Side-chain replacements in a minibinder against a DUF1064 protein

Target, a DUF1064 domain-containing protein from Bacillota: MSAEYEQHRYTLLPKFVYNNSTVRAITYLPDFVGDGFVIECKGFATDSWANREKLFKYYLSLNEPDTKFYLVKNKKQVDELINKLKS

Starting binder, 91 residues: QILRLVYRHLDRYEKVEEEEEEDDDDEVEEVVMEEAAFEAKKARRSRNREERYEEVFRRLLERIKGFSPASQRRVILPFLMMIRLFILFDQ

This is the structural model for those sequences.
């Protein structure tokens, strides 16, 4: 099992033109990306994270429905994830 | 050795309460964490990476020494979780 740190940037909303102005893309760079899984380590969410999390889950549901997203916020969740991934 | 260090500090910072109405400078915290993650990524490629992780962690602790406990937790906990996952994926 392997994963890449900060190697895969997702475009959640591509840039587009609205009323003759360019709207910048929304992107997300997960902490770890592996085959069939994505891991994000967060101690506390910023204001912008809540929206990116929703957009990323929407992206996965449409584009990568078999990819699992894991958000770990504490020691217990890290331990649980490690046990799951080792099995 | 590094695993003991990681879990000792995870236990310590996990107990710090989150501050829901804190007007902390999230941008500063994010920059500090991004710099630490970059140094840890470099350390991961080092021949003596476990010693290098400890150096990066020690420097991170010094950098955030003036932060509130909640701000320290928001930076330290993700860093330690990242190191633990690096160890998993390097096996």
């Amino acid at each position: 099992m392997s994963a890449e740190y900060e190697q895969h940037r997702y475009t959640l909303l591509p840039k587009f033109v609205y009323n003759n102005s360019t709207v910048r893309a929304i992107t997300y760079l997960p902490d770890f990306v592996g085959d069939g899984f994505v891991i994000e380590c967060k101690g506390f969410a910023t204001d912008s994270w809540a929206n990116r999390e929703k957009l990323f889950k929407y992206y996965l549901s449409l584009n990568e429905p078999d990819t699992k997203f894991y958000l770990v916020k504490n020691k217990k969740q890290v331990d649980e994830l490690i046990n799951k991934l080792k099995s | 050795q590094i695993l003991r260090l990681v879990y000792r500090h995870l236990d310590r910072y996990e107990k710090v309460e989150e501050e829901e109405e804190e007007d902390d400078d999230d941008e500063v915290e994010e920059v500090v964490m991004e710099e630490a993650a970059f140094e840890a990524k470099k350390a991961r490629r080092s021949r003596n990476r476990e010693e290098r992780y400890e150096e990066v962690f020690r420097r991170l602790l010094e950098r955030i020494k003036g932060f509130s406990p909640a701000s320290q937790r928001r930076v330290i906990l993700p860093f330690l979780m990242m190191i633990r996952l690096f160890i998993l994926f390097d096996q």

The target site combined a hydrophobic strand surface (Phe32, Phe37, Ile39, Cys41), a helical face running from Lys75 to Lys86, and loops bearing Tyr5, Gly43 and Phe44. Binder helix 4 lay across the middle, with helices 1 and 2 at the edges. All structures and binding effects here were calculated rather than measured. Residues belong to the binder unless identified as the target's.

1. E18L+R74Q+L85A. Glu18 and Arg74 had rested against target Phe44, and Leu85 against target Phe32. Should these replacements be made, the prediction ran, recognition would deteriorate sharply. No reliable pose emerged, though alanine plausibly left a gap beside the target's aromatic ring.

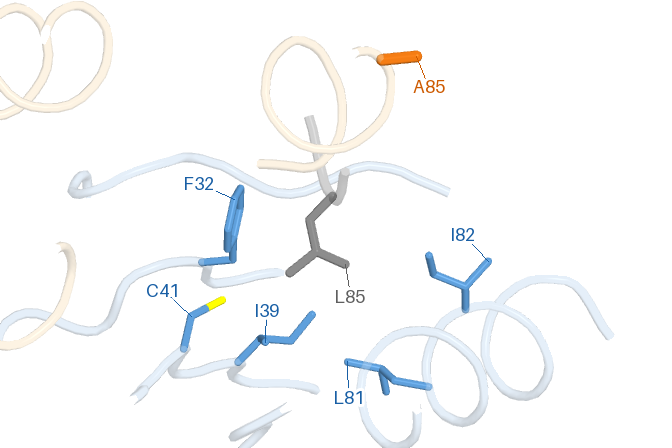
L85A overlaid on the earlier pose near target Phe32, Ile39 and Ile82, with the old side chain gray, the new one orange and target residues blue. The close-ups each come from a single predicted structure, whose polar contacts are dashed; the discussion ignores those that don't recur across predictions.

2. E14R+L77I+L85H. Glu14 had touched target Asn74 and Lys75, hydrogen-bonding to the latter's backbone. Leu77 had only grazed the target, and Leu85 met target Phe32. What the set did to predicted binding was weaken it greatly. The complex was uncertain; arginine beside a lysine and polar histidine on a hydrophobic surface were both suspects.

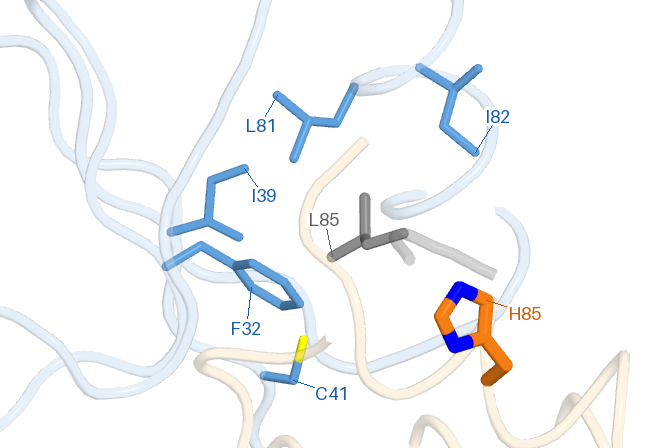
L85H overlaid on the earlier pose near target Phe32, Ile39 and Ile82.

3. E18N+E19N+R74L. Glu18 and Arg74 had contacted target Phe44, while Glu19 had no lasting partner. Binding was computed for this variant, and it suffered badly. No dependable placement was found. Leucine may have lacked the reach or charge useful beside that ring.

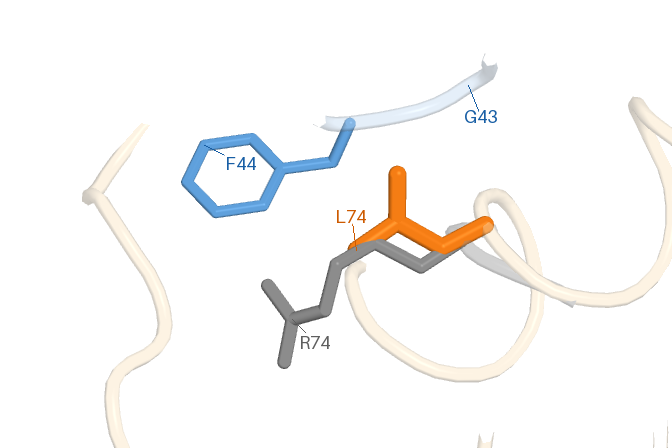
R74L overlaid on the earlier pose near target Gly43 and Phe44.

4. D26E+K41R+M81K. Asp26 had touched target Thr46, Lys41 had brushed target Tyr5 and Gln7, and Met81 had nestled among target Cys41, Val72, Lys73, Asn74 and Val78. The model indicated a far weaker interface, with no settled pose. Two replacements were conservative, so burying a charge at 81 seemed the likeliest cost.

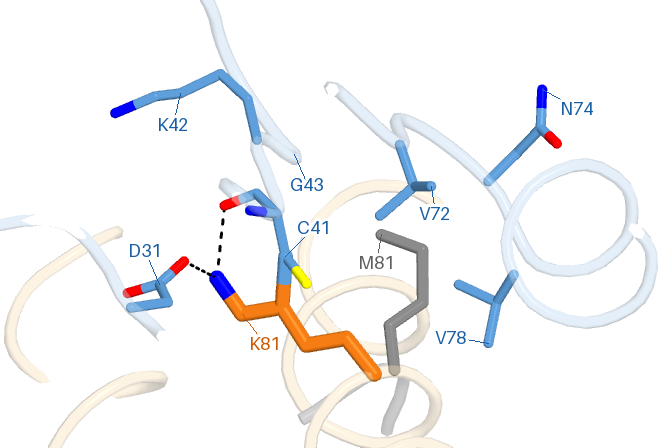
M81K near target Cys41, Val72, Asn74 and Val78.

5. E14W+L85D. Glu14 had bonded to the backbone of target Lys75, and Leu85 had covered target Phe32. With this pair, predicted binding fell steeply and the docking became unreliable. A carboxylate on a hydrophobic surface would shed water without compensation, though the bulky tryptophan may also have contributed.

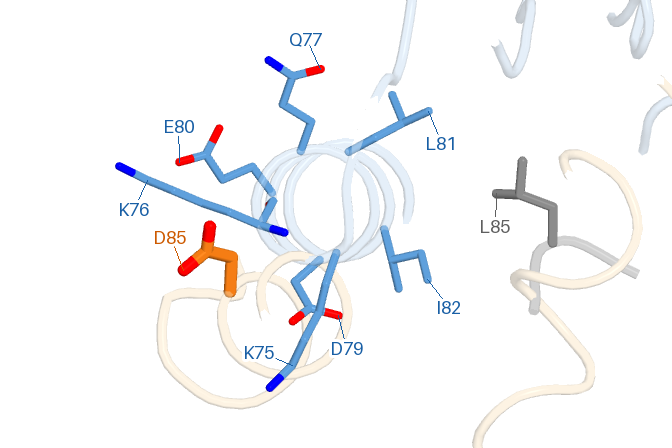
L85D overlaid on the earlier pose, with target Lys75, Asp79, Leu81 and Ile82.

6. R44L+R73P. Arg44 had skimmed target Ala3 and Tyr5, and Arg73 had hydrogen-bonded to the backbone of target Gly43. Should both be replaced, recognition was expected to deteriorate severely. No trustworthy complex resulted. Proline cannot donate a hydrogen bond and might have distorted helix 4.

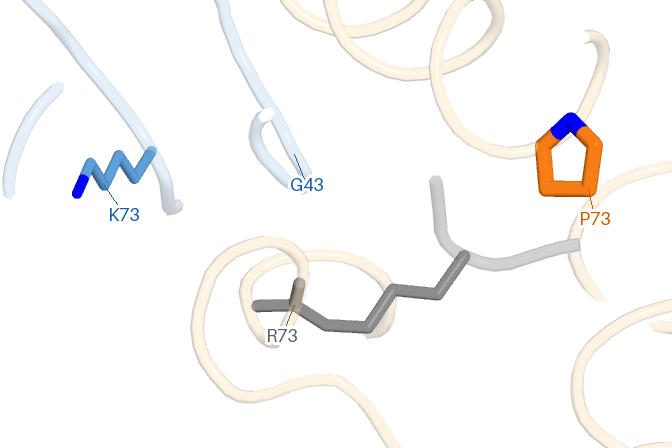
R73P overlaid on the earlier pose near target Gly43 and Lys73.

7. L77F+M81I+F86L. Leu77 had been marginal, Met81 had sat by target Cys41 and Val78, and Phe86 had met target Tyr5 and Phe32. What these did to modelled binding was weaken it, leaving the pose in doubt. Hydrophobicity was preserved, so shape probably mattered: isoleucine branches early, and leucine has no ring.

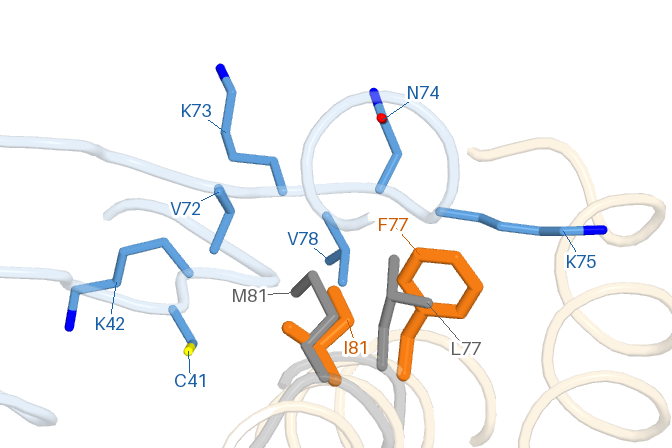
M81I and L77F near target Cys41, Lys73, Asn74 and Val78.

8. Y7S+E14A. Tyr7 had lain against target Lys75 and Asp79, hydrogen-bonding to the aspartate, and Glu14 had held the backbone of target Lys75. Binding was evaluated for the pair, which hurt it greatly in the prediction. No firm pose remained, perhaps because two short side chains left helix 1 little grip.

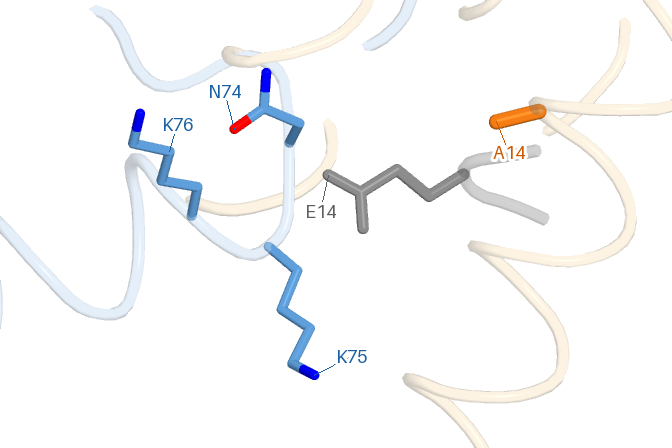
E14A overlaid on the earlier pose near target Asn74, Lys75 and Lys76.

9. L77K+L85Y. Leu77 had lightly touched target Gly43, Lys73 and Asn74, and Leu85 had leaned on target Phe32. The model gave a much weaker interface and no clear arrangement. Tyrosine may have been too large, or the new lysine unwelcome near target Lys73.

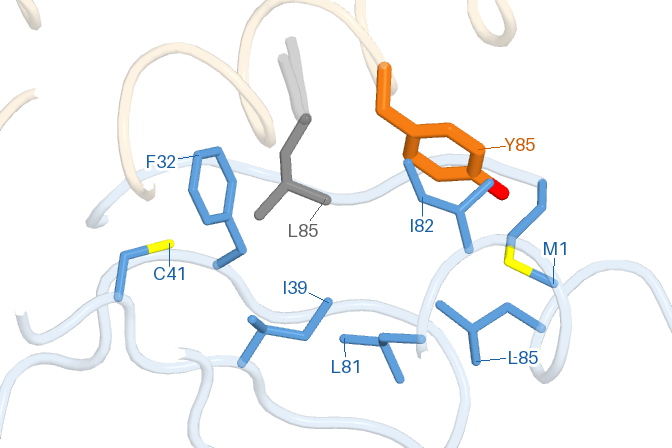
L85Y near target Phe32, Ile39, Ile82 and Leu85.

10. A37M+R74K. Ala37 had touched target Tyr5, and Arg74 target Phe44. With these two, predicted binding improved greatly, and the variant became the running best. The pose shifted: Met37 reached both target Tyr5 and Phe32, while Lys74 stayed on target Phe44. Met33 gained target Tyr5, Lys41 formed a salt bridge with target Glu4, and Arg73 bonded to the backbone of target Lys73, although Glu14 lost its contacts. Methionine plausibly filled space that alanine had left, but neither replacement was tested alone.

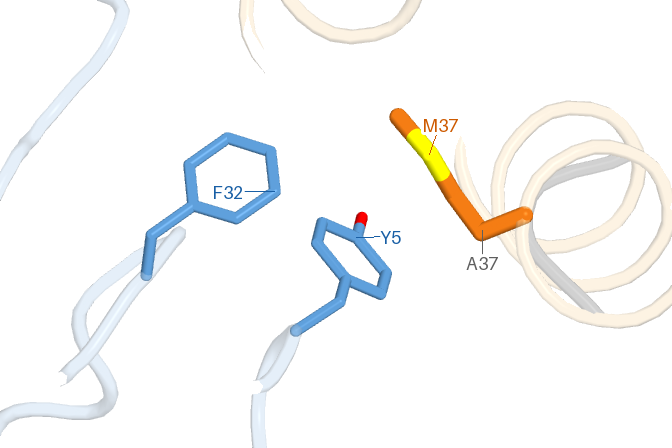
A37M near target Tyr5 and Phe32, with the old binder laid onto the new pose.

11. L10M+M81F+L88F. In the running best, Leu10 had hardly reached target Lys75. Met81 had lain among target Phe32, Ile39, Cys41, Val78, Leu81 and Ile82, and Leu88 against target Leu85 and Lys86. Should all three be made, recognition was predicted to improve, and they were carried forward. In another shifted pose, Met10 rested on target Lys75, Phe81 occupied the pocket of target Cys41, Val72, Lys73, Asn74 and Val78, and Phe88 added target Ile82. Glu14 regained target Lys75, while Met33 and Met37 left target Tyr5 and Lys41 traded its salt bridge for that ring. The larger aromatics may have seated helix 4 more snugly.

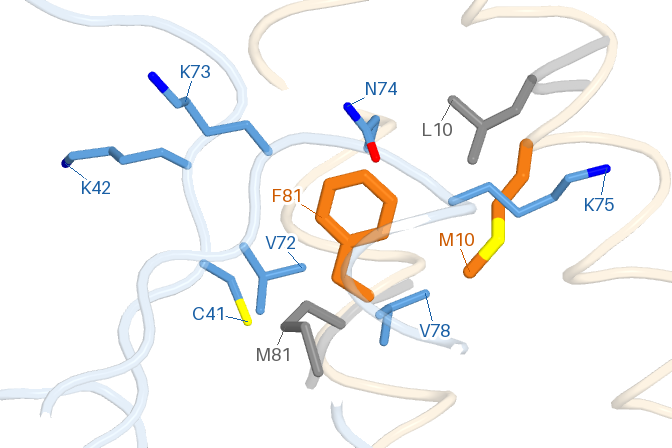
M81F and L10M near target Cys41, Val72, Lys75 and Val78, with the old binder laid onto the new pose.

12. L85Y+F86Y. Leu85 had contacted target Phe32 and Ile82, and Phe86 target Tyr5 and Phe32. What the two tyrosines did to computed binding was weaken it drastically. No credible pose was obtained; this surface may have offered their hydroxyls neither room nor partners.

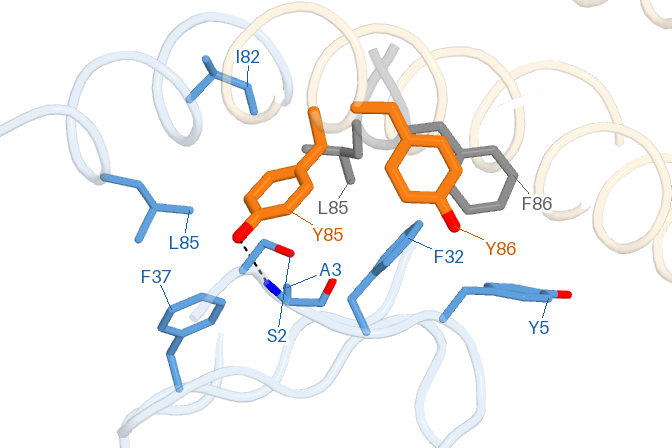
L85Y and F86Y near target Tyr5, Phe32, Phe37 and Ile82.

13. M33E+R84A. Met33 had touched target Phe44, and Arg84 had stretched over target Val78 and Ile82. Binding was modelled for the pair, which hurt it badly and left the placement unresolved. Both replacements probably removed nonpolar cover, since arginine's long stem can pack against hydrophobic neighbours.

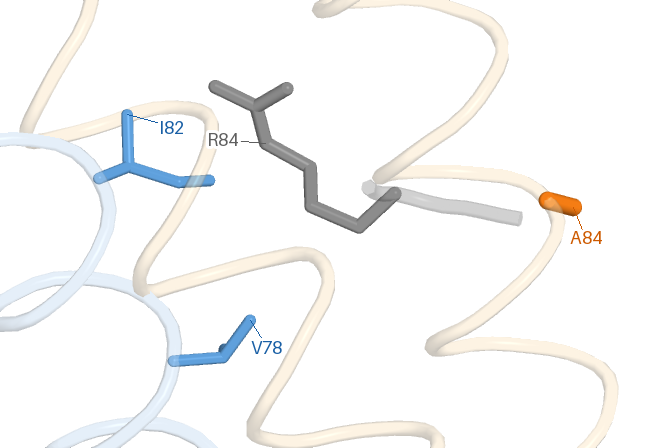
R84A overlaid on the earlier pose near target Val78 and Ile82.

14. E29L+V56A+P78N. Glu29 and Val56 had made no persistent target contact, and Pro78 had abutted target Lys42 and Gly43. The model pointed to a stronger interface, making this the running best. Leu29 packed against target Phe44, Asn78 hydrogen-bonded to the backbone of target Gly43, and Ala56 remained uninvolved. Met37 recovered target Tyr5, while Phe81 lost target Val72. A hydrophobe for the ring and an amide for the backbone could each have helped.

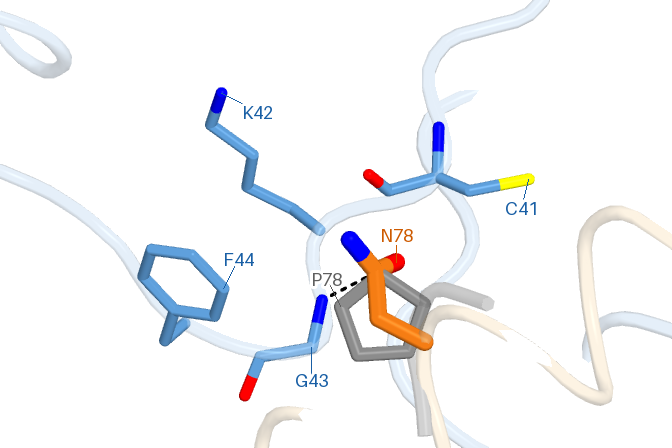
P78N near target Cys41, Lys42, Gly43 and Phe44.

15. E14T+R44Q+M82L. Glu14 had bonded to the backbone of target Lys75, Arg44 had been peripheral, and Met82 had spanned target Tyr5, Asp31, Phe32 and Cys41. With these, predicted binding weakened greatly. Thr14 scarcely reached the lysine, Gln44 had no partner, and Leu82 kept only target Asp31 and Cys41. Glu30 gained a salt bridge to target Lys42, but Glu34 approached target Glu6. That repulsion and the lost hydrogen bond may have contributed, although variant 10 had managed without the bond.

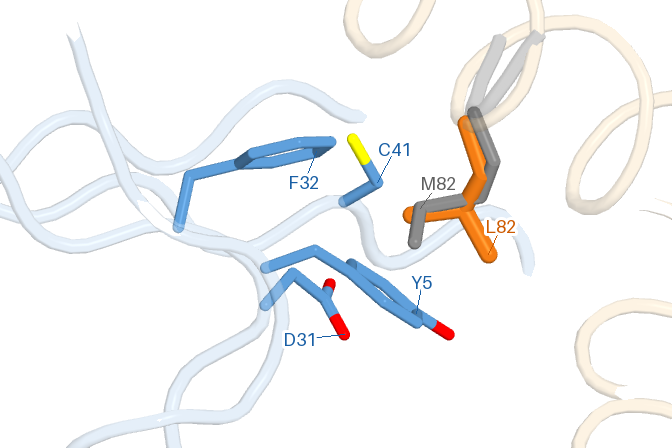
M82L near target Tyr5, Asp31, Phe32 and Cys41.

16. Y7F+L29M+L85I. Tyr7 had engaged target Lys75 and Asp79, Leu29 target Phe44, and Leu85 target Phe32 and Ile82. Should these be made, recognition was expected to deteriorate sharply. Phe7, lacking the hydroxyl, lost its hydrogen bond and only brushed target Asp79, and Ile85 lost target Ile82. Met29 kept target Phe44, but Met33 let it go. Several small losses apparently added up.

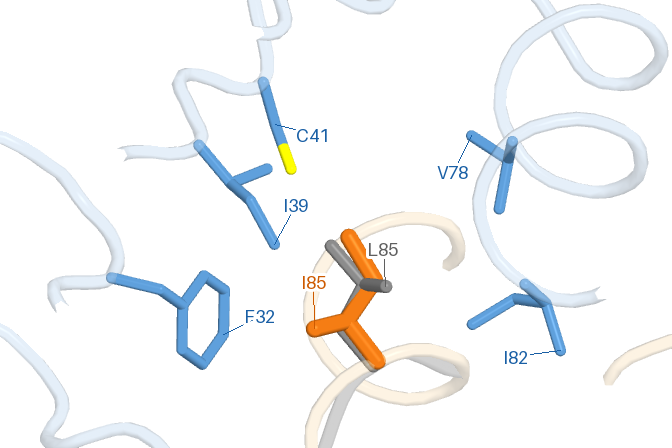
L85I near target Phe32, Ile39, Val78 and Ile82.

17. M10Y+F86P+F88L. Met10 had touched target Lys75, Phe86 target Tyr5 and Phe32, and Phe88 target Met1, Ile82, Leu85 and Lys86. What the trio did to predicted binding was weaken it severely, with no convincing pose. Two rings disappeared from helix 4, and proline probably disrupted its backbone.

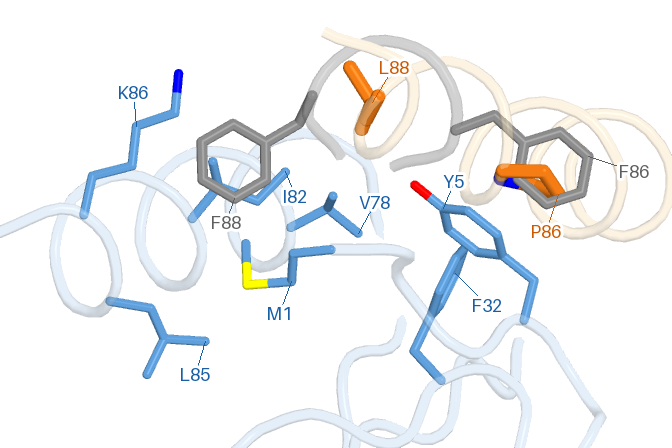
F88L and F86P near target Tyr5, Phe32, Ile82 and Lys86.

18. I64V+M82N. Ile64 had no steady target contact, while Met82 had spanned target Tyr5, Asp31, Phe32 and Cys41. Binding was computed for the pair, which helped it, and both were kept. Val64 made no lasting contact either, and Asn82 touched only target Cys41. Asn78 moved its hydrogen bond from the backbone of target Gly43 to that of target Cys41, and Met33 left target Phe44. The contacts did not readily explain the gain, but they suggested that losing aromatic packing at 82 had not alone sunk variant 15.

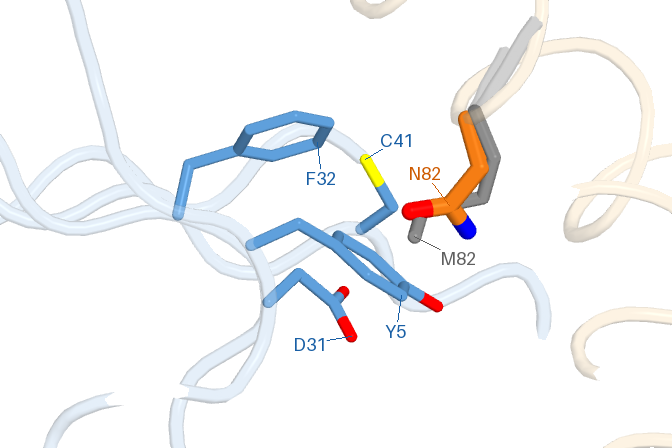
M82N near target Tyr5, Asp31, Phe32 and Cys41.

The best design was variant 18, carrying L10M+E29L+A37M+V56A+I64V+R74K+P78N+M81F+M82N+L88F. It had a confidently modelled interface and was predicted to bind far better than the start.

Final binder: QILRLVYRHMDRYEKVEEEEEEDDDDEVLEVVMEEAMFEAKKARRSRNREERYEEAFRRLLERVKGFSPASQRKVILNFLFNIRLFIFFDQ

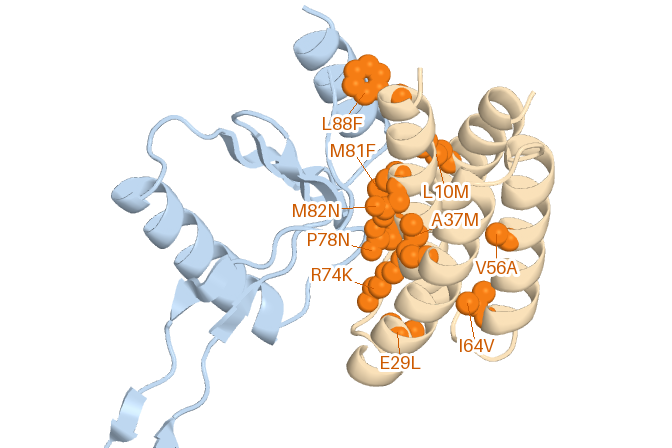
The final complex, with the target pale blue, the binder pale orange and side chains that differ from the start as orange spheres.

Because replacements always came in groups, the preferences at single positions remained inferences. The predictions favored a hydrophobic face on helix 4: Phe81 by target Cys41 and Val78, Leu85 and Phe86 on target Phe32, and Phe88 and the long Arg84 over target Ile82. Phe89, never varied, covered the target's strands and N-terminus. Asparagine suited 78, where it bonded to target backbone, and was accepted at 82.

At the edges, the predictions favored Met37 on target Tyr5, Leu29 and Lys74 on target Phe44, and Tyr7, Met10, Asp11 and Glu14 around target Lys75, with the tyrosine hydroxyl reaching target Asp79. They disfavored variants that replaced Tyr7, Glu14, Leu85 or Phe86, even conservatively, along with those placing a charge at 81, alanine at 84 or a new proline in helix 4.